# A minibinder on the helical face of GemA

The binder covers a mostly helical surface of the GemA protein from Desulfitobacteriaceae, where a tryptophan and several aliphatic side chains lie among arginines and other polar residues. Every structure here, and every gain or loss in binding, is a computational estimate rather than a measurement.

The target sequence: MARAALKDRNHMIRQIWGMAKELSMTEDELRAAMYQAAGKESMRLCSDKDLYLILCHLGRLKDLKKTQLGYATPQQLWKIRELEKQLGWTDNSKRLRKFMEKYSEIQKLEWLKFKQAGDLIESLKKVLKRERSKKDSQEKLQKA

The starting binder, 82 residues long: MEEELLERLREAIRENPNFRFYVAELIALRGDIPKEDAIEIIREYGGFSDENIAVARDLLDYAYSLGEEEAERFYERIEAAQ

Computed backbone of the complex, before any changes:
């Protein structure tokens, strides 16, 4: 228990440094983020729970930064994944990527801009509606 | 010697202000992470020149060799640098 928690602590510390690099944070910015998330200005004062809360907060800052740069929101990305699932597109996202490429020149969800993600969602909803209508029609024919 | 390390520290801070933060915070974490992991964090995430990575290694080698009381005094000197 204590030994596993210590290894998790080392891993969380490394993750915080990695996220700080990814976010290009200054010392003041990272200390402010740590204080806001856990009430501590230094990692050595943080419990394992404090470190986890800091990681969660840095994740939210990453999402906000992407939104400020005009990228798709996490809610939009979640909706796209749900529509993919409802369509039965379980081919390691191959059909989704081809659909996205046809709509835009983008092959990765994290590269979608806000408007592109919204348009994709509406397009997937239309595809899903058509697929459900075809299925209903075929079931009525077979039943008859 | 400690004074030489602090002078090299000040030069590294002028080149990249985040240097002091990385070194000081990692020294503060010396009870939580091994020296090798601290050096890896600086090398991987710091964005420092090879010369300044060598300075950070020398600072960490020195700090990790100290007793707890001496390491805390050294940490405080690093925090106060620049």
């Amino acid at each position: 228990m204590a030994r596993a928690a210590l290894k998790d602590r080392n891993h969380m510390i490394r993750q915080i440094w990695g996220m700080a690099k990814e976010l290009s944070m200054t010392e003041d910015e990272l200390r402010a983020a740590m204080y806001q998330a856990a009430g501590k200005e230094s990692m050595r004062l943080c419990s394992d729970k404090d470190l986890y809360l800091i990681l969660c907060h840095l994740g939210r800052l990453k999402d906000l930064k992407k939104t400020q740069l005009g990228y798709a929101t996490p809610q939009q990305l979640w909706k796209i994944r749900e529509l993919e699932k409802q369509l039965g597109w379980t081919d390691n996202s191959k059909r989704l990527r081809k659909f996205m490429e046809k709509y835009s020149e983008i092959q990765k969800l994290e590269w979608l801009k806000f408007k592109q993600a919204g348009d994709l969602i509406e397009s997937l909803k239309k595809v899903l509606k058509r697929e459900r209508s075809k299925k209903d029609s075929q079931e009525k024919l077979q039943k008859a | 010697m400690e004074e030489e390390l602090l002078e090299r520290l000040r030069e590294a801070i002028r080149e990249n202000p985040n240097f002091r933060f990385y070194v000081a915070e990692l020294i503060a974490l010396r009870g939580d992470i091994p020296k090798e992991d601290a050096i890896e964090i600086i090398r991987e995430y710091g964005g420092f020149s090879d010369e300044n990575i060598a300075v950070a290694r020398d600072l960490l080698d020195y700090a990790y060799s100290l007793g707890e009381e001496e390491a805390e005094r050294f940490y405080e000197r690093i925090e106060a640098a620049q």

The binder's helices 2 and 3 supply most of the contacts, with helix 5 alongside. All mutations are in the binder, and each trial is compared with the parent sequence, the best design up to that point.

## Around the target's Trp17

Leu26 in helix 2 rests against the target's Trp17. Is L26M a gain, a loss or neutral? A predicted gain, and it enters the parent sequence. Met26 keeps the same partner, while binder Ile33 shifts from the target's Asn10 to Ile13. A flexible, sulfur-containing chain may settle more comfortably against the indole ring.

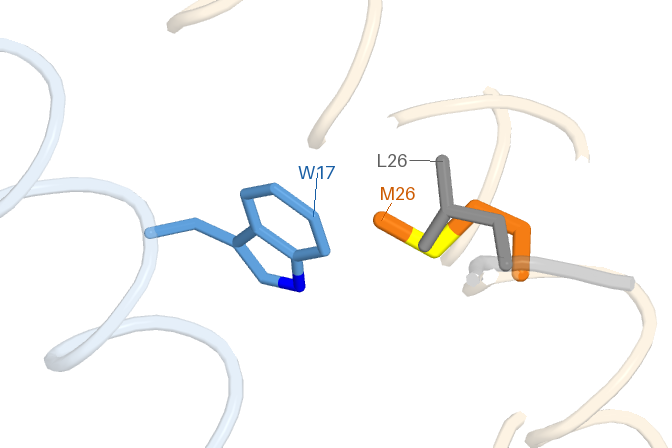
L26M beside the target's Trp17, with the old side chain gray, the new one orange and target residues blue. Only one of the repeated predictions is pictured each time, with dashes for its possible hydrogen bonds; the discussion ignores those that don't recur across predictions.

In helix 3, Ile41 touches the target's Arg14 and Trp17, and Tyr45 its Trp17, Gly18 and Lys21; binder Gly31 and Asn52 have no steady partner. Suppose we introduce G31Y/I41N/Y45L/N52A: what happens? Binding would probably weaken greatly. Asn41 adds a hydrogen bond to the target's Asn10, but Leu45 loses Gly18, and binder Phe21 and Glu25 leave Trp17. Poorer enclosure of the tryptophan may be the cost.

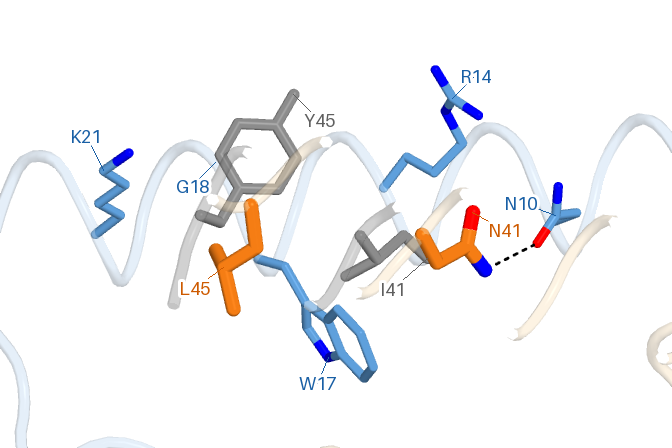
Y45L and I41N with the target's Asn10, Arg14, Trp17, Gly18 and Lys21.

N18S/G31Y/I41N/Y45N changes three of those positions again, plus Asn18, which grazes the target's Met25, Thr26 and Glu27. Keep or toss? Toss: predicted binding is far worse, and the binder has no reliable placement. Two small amides are probably poor substitutes for the nonpolar surfaces beside Trp17.

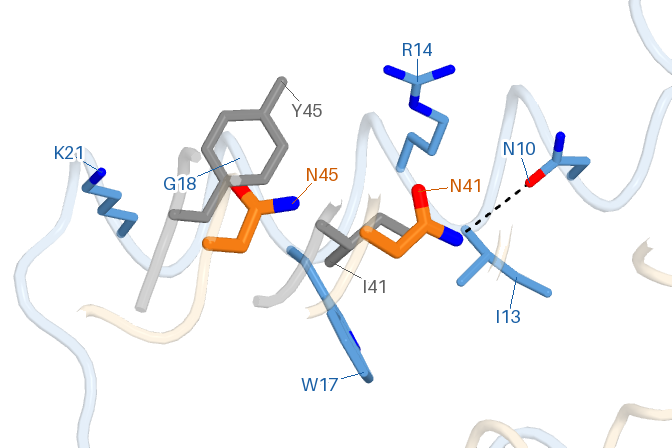
Y45N and I41N with the target's Asn10, Ile13, Arg14, Trp17, Gly18 and Lys21.

## The charged contacts

Binder Glu25 lies against the target's Trp17, forms a salt bridge with Arg31 and hydrogen-bonds to Ser42. Binder Glu40 only brushes Arg14. Does E25L/E40K help, hurt or do nothing? It is predicted to hurt badly, leaving no trustworthy docking. Leucine cannot make the glutamate's polar bonds, and lysine puts positive charge near an arginine; either could matter.

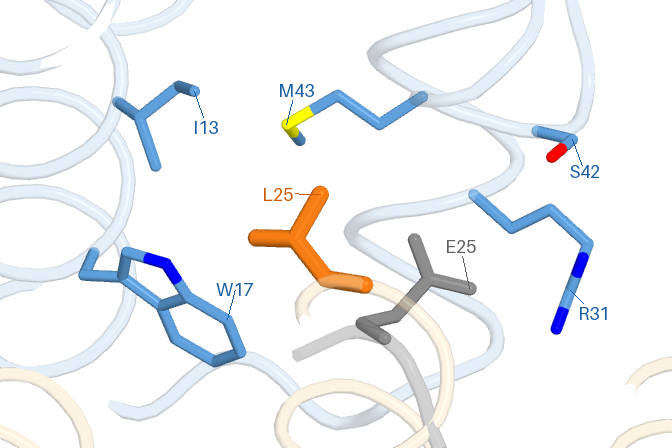
E25L with the target's Ile13, Trp17, Arg31, Ser42 and Met43.

Binder Phe21 nestles among the target's Trp17, Glu27, Leu30 and Arg31, and binder Glu44 pairs with Arg14. How should we classify F21Y/E25Q/I41E/E44R, which alters both along with Glu25 and Ile41? As a large computed loss, with the binding mode unresolved. Added polarity around Trp17 and a charge reversal facing Arg14 are both plausible causes.

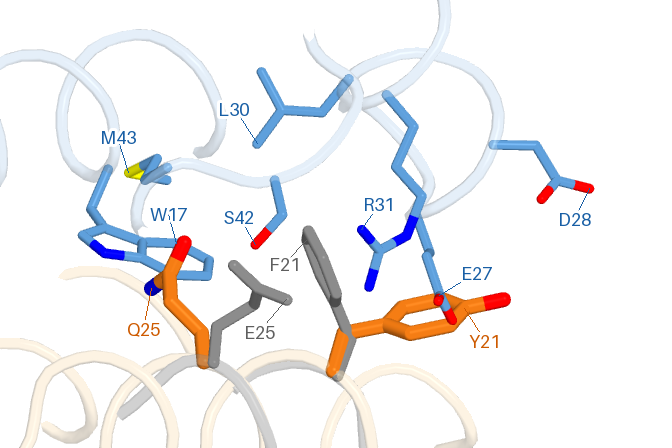
F21Y and E25Q laid onto the parent's pose, with the target's Trp17, Glu27, Asp28, Leu30, Arg31, Ser42 and Met43.

Met26 touches the target's Trp17, and binder Asp32 forms a salt bridge with Arg9. What would M26Q/D32N do? It would likely weaken binding sharply. Both contacts survive, but Gln26 presents a polar amide to the ring, and Asn32 offers Arg9 only a neutral hydrogen bond. The chemistry of a contact seems to matter as much as its presence.

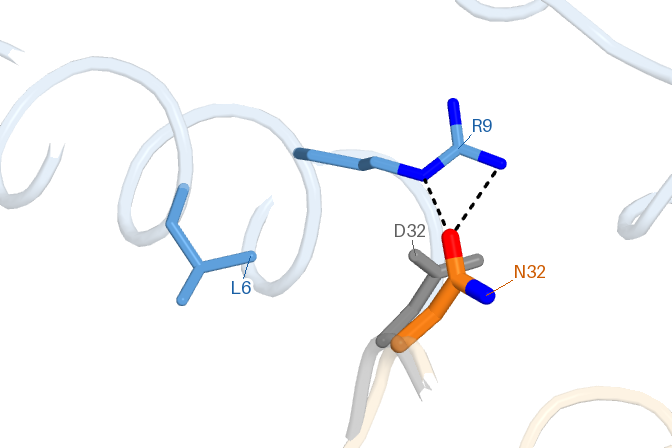
D32N with the target's Leu6 and Arg9.

Glu40 sits at the fringe of the target's Arg14, and Glu72 in helix 5 pairs with its Arg44. Is E40Q/E72P worth keeping? No, modelled binding falls steeply. Gln40 remains marginal, Pro72 has no steady partner, and binder Glu44 loses its bridge to Arg14. Besides removing a charge, proline may distort helix 5.

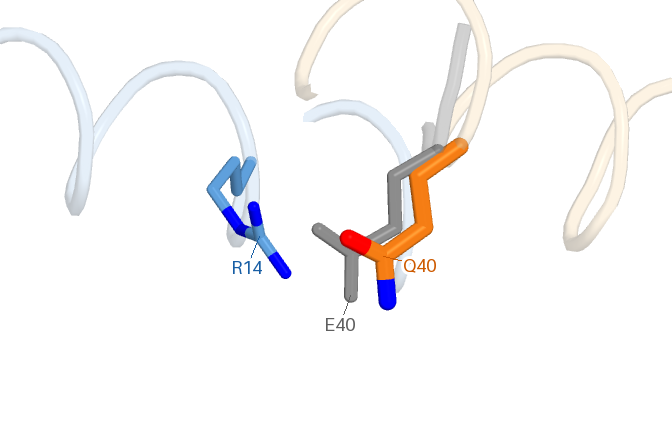
E40Q beside the target's Arg14.

E25M/P34A/I41Q/E44I replaces the binder's Glu25, Ile41 and Glu44, whose partners we have met, and loop residue Pro34, which skims the target's Asn10. Helpful, harmful or neutral? Very harmful in the prediction, which cannot place the binder with confidence. Losing the carboxylates facing the target's Arg31 and Arg14 is a likely contributor.

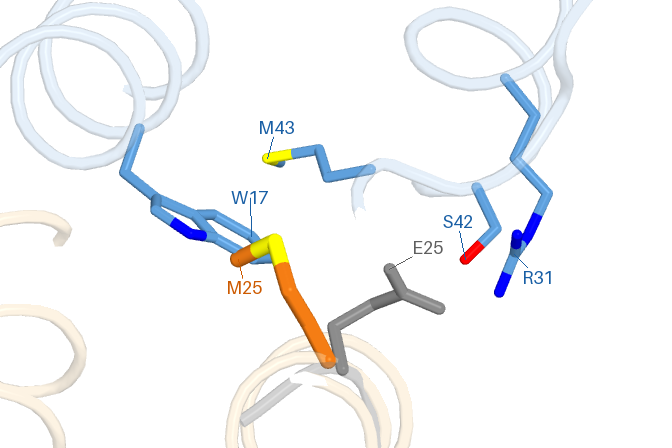
E25M laid onto the parent's pose, with the target's Trp17, Arg31, Ser42 and Met43.

## Along helix 2

Asn18 makes only glancing contact around the target's Thr26, while binder Tyr22 leans on Trp17. Does N18M/Y22M count as gain, loss or neutral? A computed gain, and both mutations are carried forward. Met18 settles against Thr26, and Met22 stays on Trp17. Binder Glu25 gives up the target's Arg31 to binder Glu79 and hydrogen-bonds to the backbone of target Met43. Closer nonpolar packing may explain the gain, though neither methionine can be credited alone.

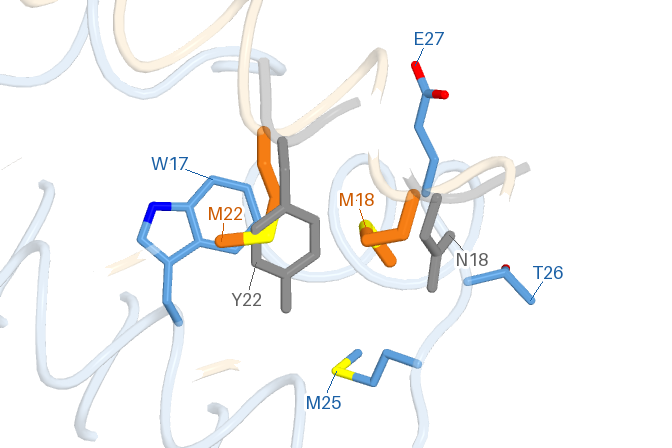
N18M and Y22M with the target's Trp17, Met25, Thr26 and Glu27.

Glu25 now touches the target's Trp17 and bonds to Ser42 and the Met43 backbone; Asp32 meets its Leu6 and Arg9. Suppose we make E25D/D32K: how does binding respond? It would probably drop drastically, and no dependable arrangement emerges. Aspartate keeps the charge but may fall short of those partners, while lysine would be expected to repel Arg9.

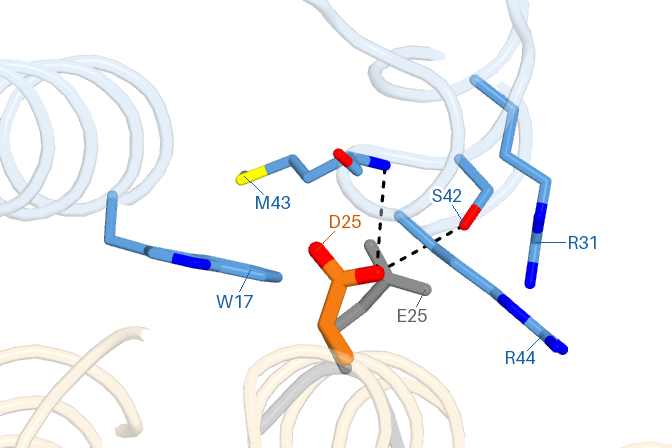
E25D with the target's Trp17, Arg31, Ser42, Met43 and Arg44.

Binder Ala28 sits against the target's Arg44. Keep or toss A28M? Toss, since predicted binding worsens. Met28 still touches Arg44, and helix 3 even gains contacts, so the contacts do not explain the loss. There may simply be little room here.

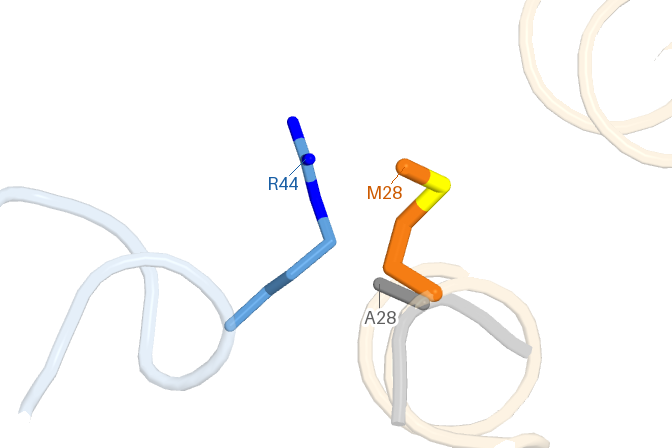
A28M beside the target's Arg44.

## Helix 3 and its neighbours

A28G/D37E/E40S/I78V revisits Ala28. It also changes Asp37, hydrogen-bonded to the target's Asn10; Glu40, now paired with its Arg14; and Ile78, which has no steady target contact. Does it help, hurt or neither? It helps in the model, and all four join the parent sequence. Glu37 forms a salt bridge with Arg14, and Ser40 hydrogen-bonds to it. Gly28 all but leaves the target's Arg44, which gains a hydrogen bond from binder Tyr75. Both arginines may be better accommodated, but no single mutation is isolated.

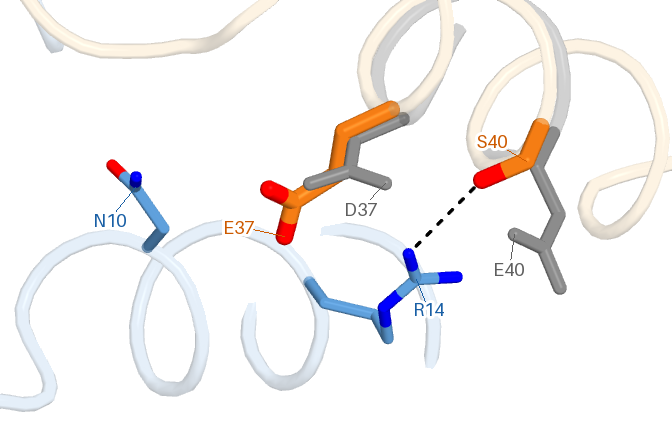
D37E and E40S with the target's Asn10 and Arg14.

Met26 contacts the target's Trp17, Ile33 its Ile13, and Glu37 and Glu44 its Arg14. Where does M26V/I33W/E37Q/E44Y fall: gain, loss or neutral? It is a severe predicted loss, with no convincing bound position. Arg14 is stripped of its acidic partners, and a tryptophan may crowd the binder's loop.

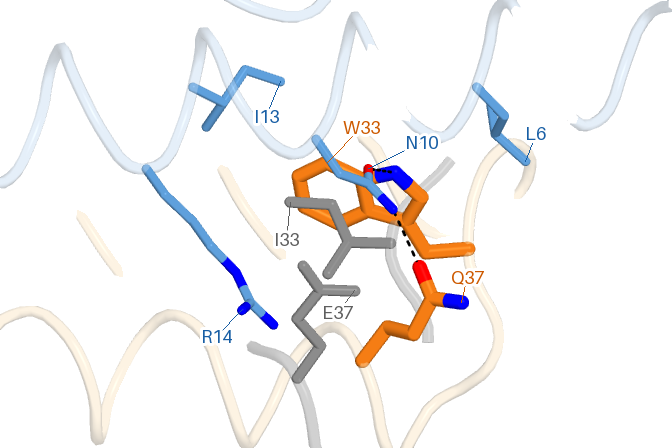
I33W and E37Q with the target's Leu6, Asn10, Ile13 and Arg14.

What if Met26, still against the target's Trp17, is changed alone, by M26Y? Binding would likely weaken. Tyr26 reaches the target's Ile13 and adds a hydrogen bond to Trp17, yet the bonds from binder Ser40 to Arg14 and from the Asp32 backbone to Asn10 disappear. The rigid ring may nudge the surrounding interface out of register.

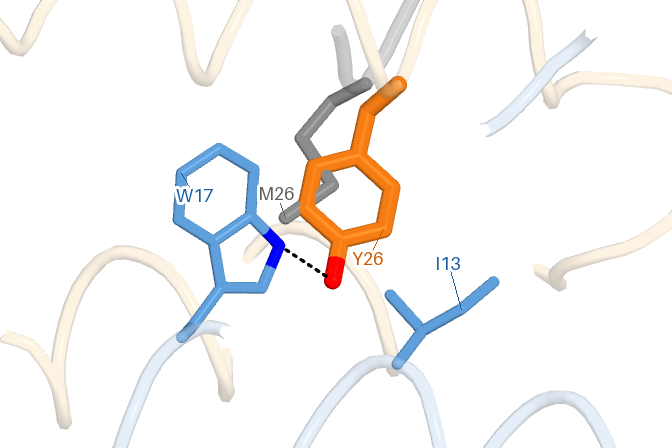
M26Y with the target's Ile13 and Trp17.

Met22 and Tyr45 touch the target's Trp17, with Tyr45 also on Lys21; Ser40 hydrogen-bonds to its Arg14 and Tyr75 to its Arg44. Should we keep M22Y/S40E/Y45L/Y75F? No, computed binding is much worse. Tyr22 and Leu45 still reach Trp17, but Glu40 scarcely meets Arg14, and Phe75 lacks the hydroxyl that bonded to Arg44. Earlier parents carried Tyr22 and Glu40, which casts some suspicion on the other two mutations.

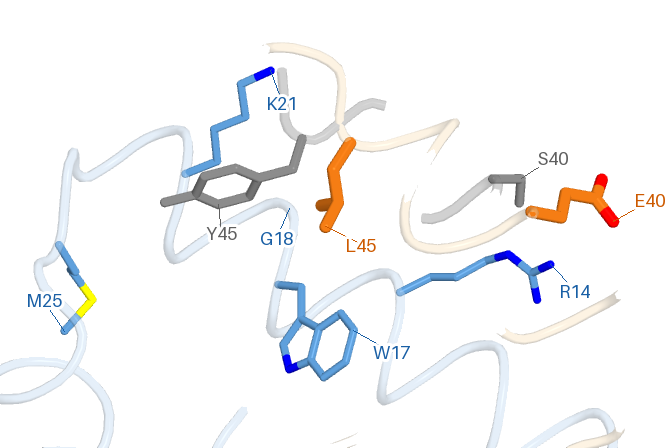
Y45L and S40E with the target's Arg14, Trp17, Gly18, Lys21 and Met25.

Back in helix 2, Met18 rests on the target's Thr26, and Glu25 bonds to its Ser42 and Met43. How would you rate M18V/E25L? It is expected to hurt greatly, and the docking becomes uncertain. Every variant replacing Glu25 has this result, which suggests that its length and carboxylate both matter, although it is never mutated alone.

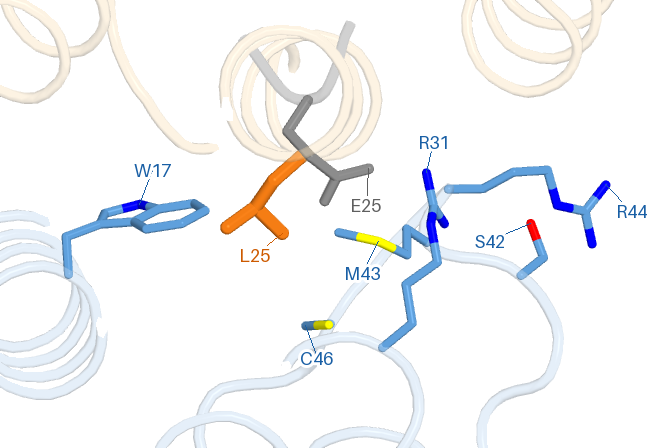
E25L with the target's Trp17, Arg31, Ser42, Met43, Arg44 and Cys46.

Ser40 bonds to the target's Arg14, and Ile41 spans Arg14 and Trp17. Is S40Q/I41W a gain, a loss or neutral? A predicted loss. Gln40 finds no steady partner, and Trp41 leaves Trp17 while reaching Asn10 and Ile13. Binder Glu37 also loses its bridge to Arg14, so the larger side chains may disrupt more than they add.

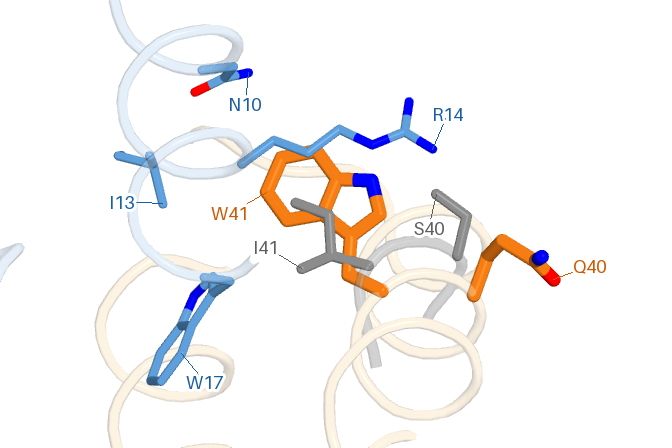
I41W and S40Q with the target's Asn10, Ile13, Arg14 and Trp17.

## The whole interface

The best design carries N18M/Y22M/L26M/A28G/D37E/E40S/I78V. It is predicted to bind far better than the starting binder, with a confidently modelled interface.

Its sequence: MEEELLERLREAIRENPMFRFMVAEMIGLRGDIPKEEAISIIREYGGFSDENIAVARDLLDYAYSLGEEEAERFYERVEAAQ

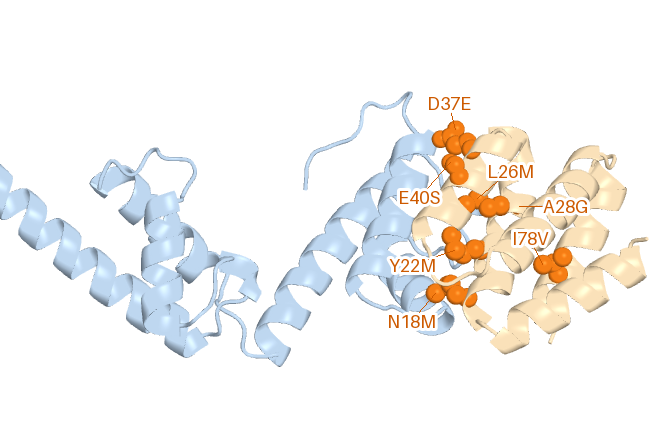
The final complex, with the target pale blue, the binder pale orange and side chains that differ from the start as orange spheres.

The predictions favor a largely nonpolar cradle for the target's Trp17, built from binder Phe21, Met22, Met26, Ile41 and Tyr45. At position 26, methionine outperforms both leucine and tyrosine. Binder Met18, Leu29 and Ile33 extend the packing to the target's Thr26, Met43 and Ile13. Beside the cradle, they favor glutamate at position 25, bonded to the target's Ser42 and Met43 backbone.

Around this core, the predictions favor acids and hydroxyls facing the target's arginines: Asp32 for Arg9; Glu37, Ser40 and Glu44 for Arg14; Glu79 for Arg31; and Glu72 and Tyr75 for Arg44, with a small residue at 28. They argue against replacing Glu25, putting polar side chains at 26 or 41, shrinking Tyr45, adding bulk at 28 or 41, placing proline at 72, or facing the arginines with positive charge. Most of these cautions come from mutations made together, so they are firmer for the combinations than for any one position.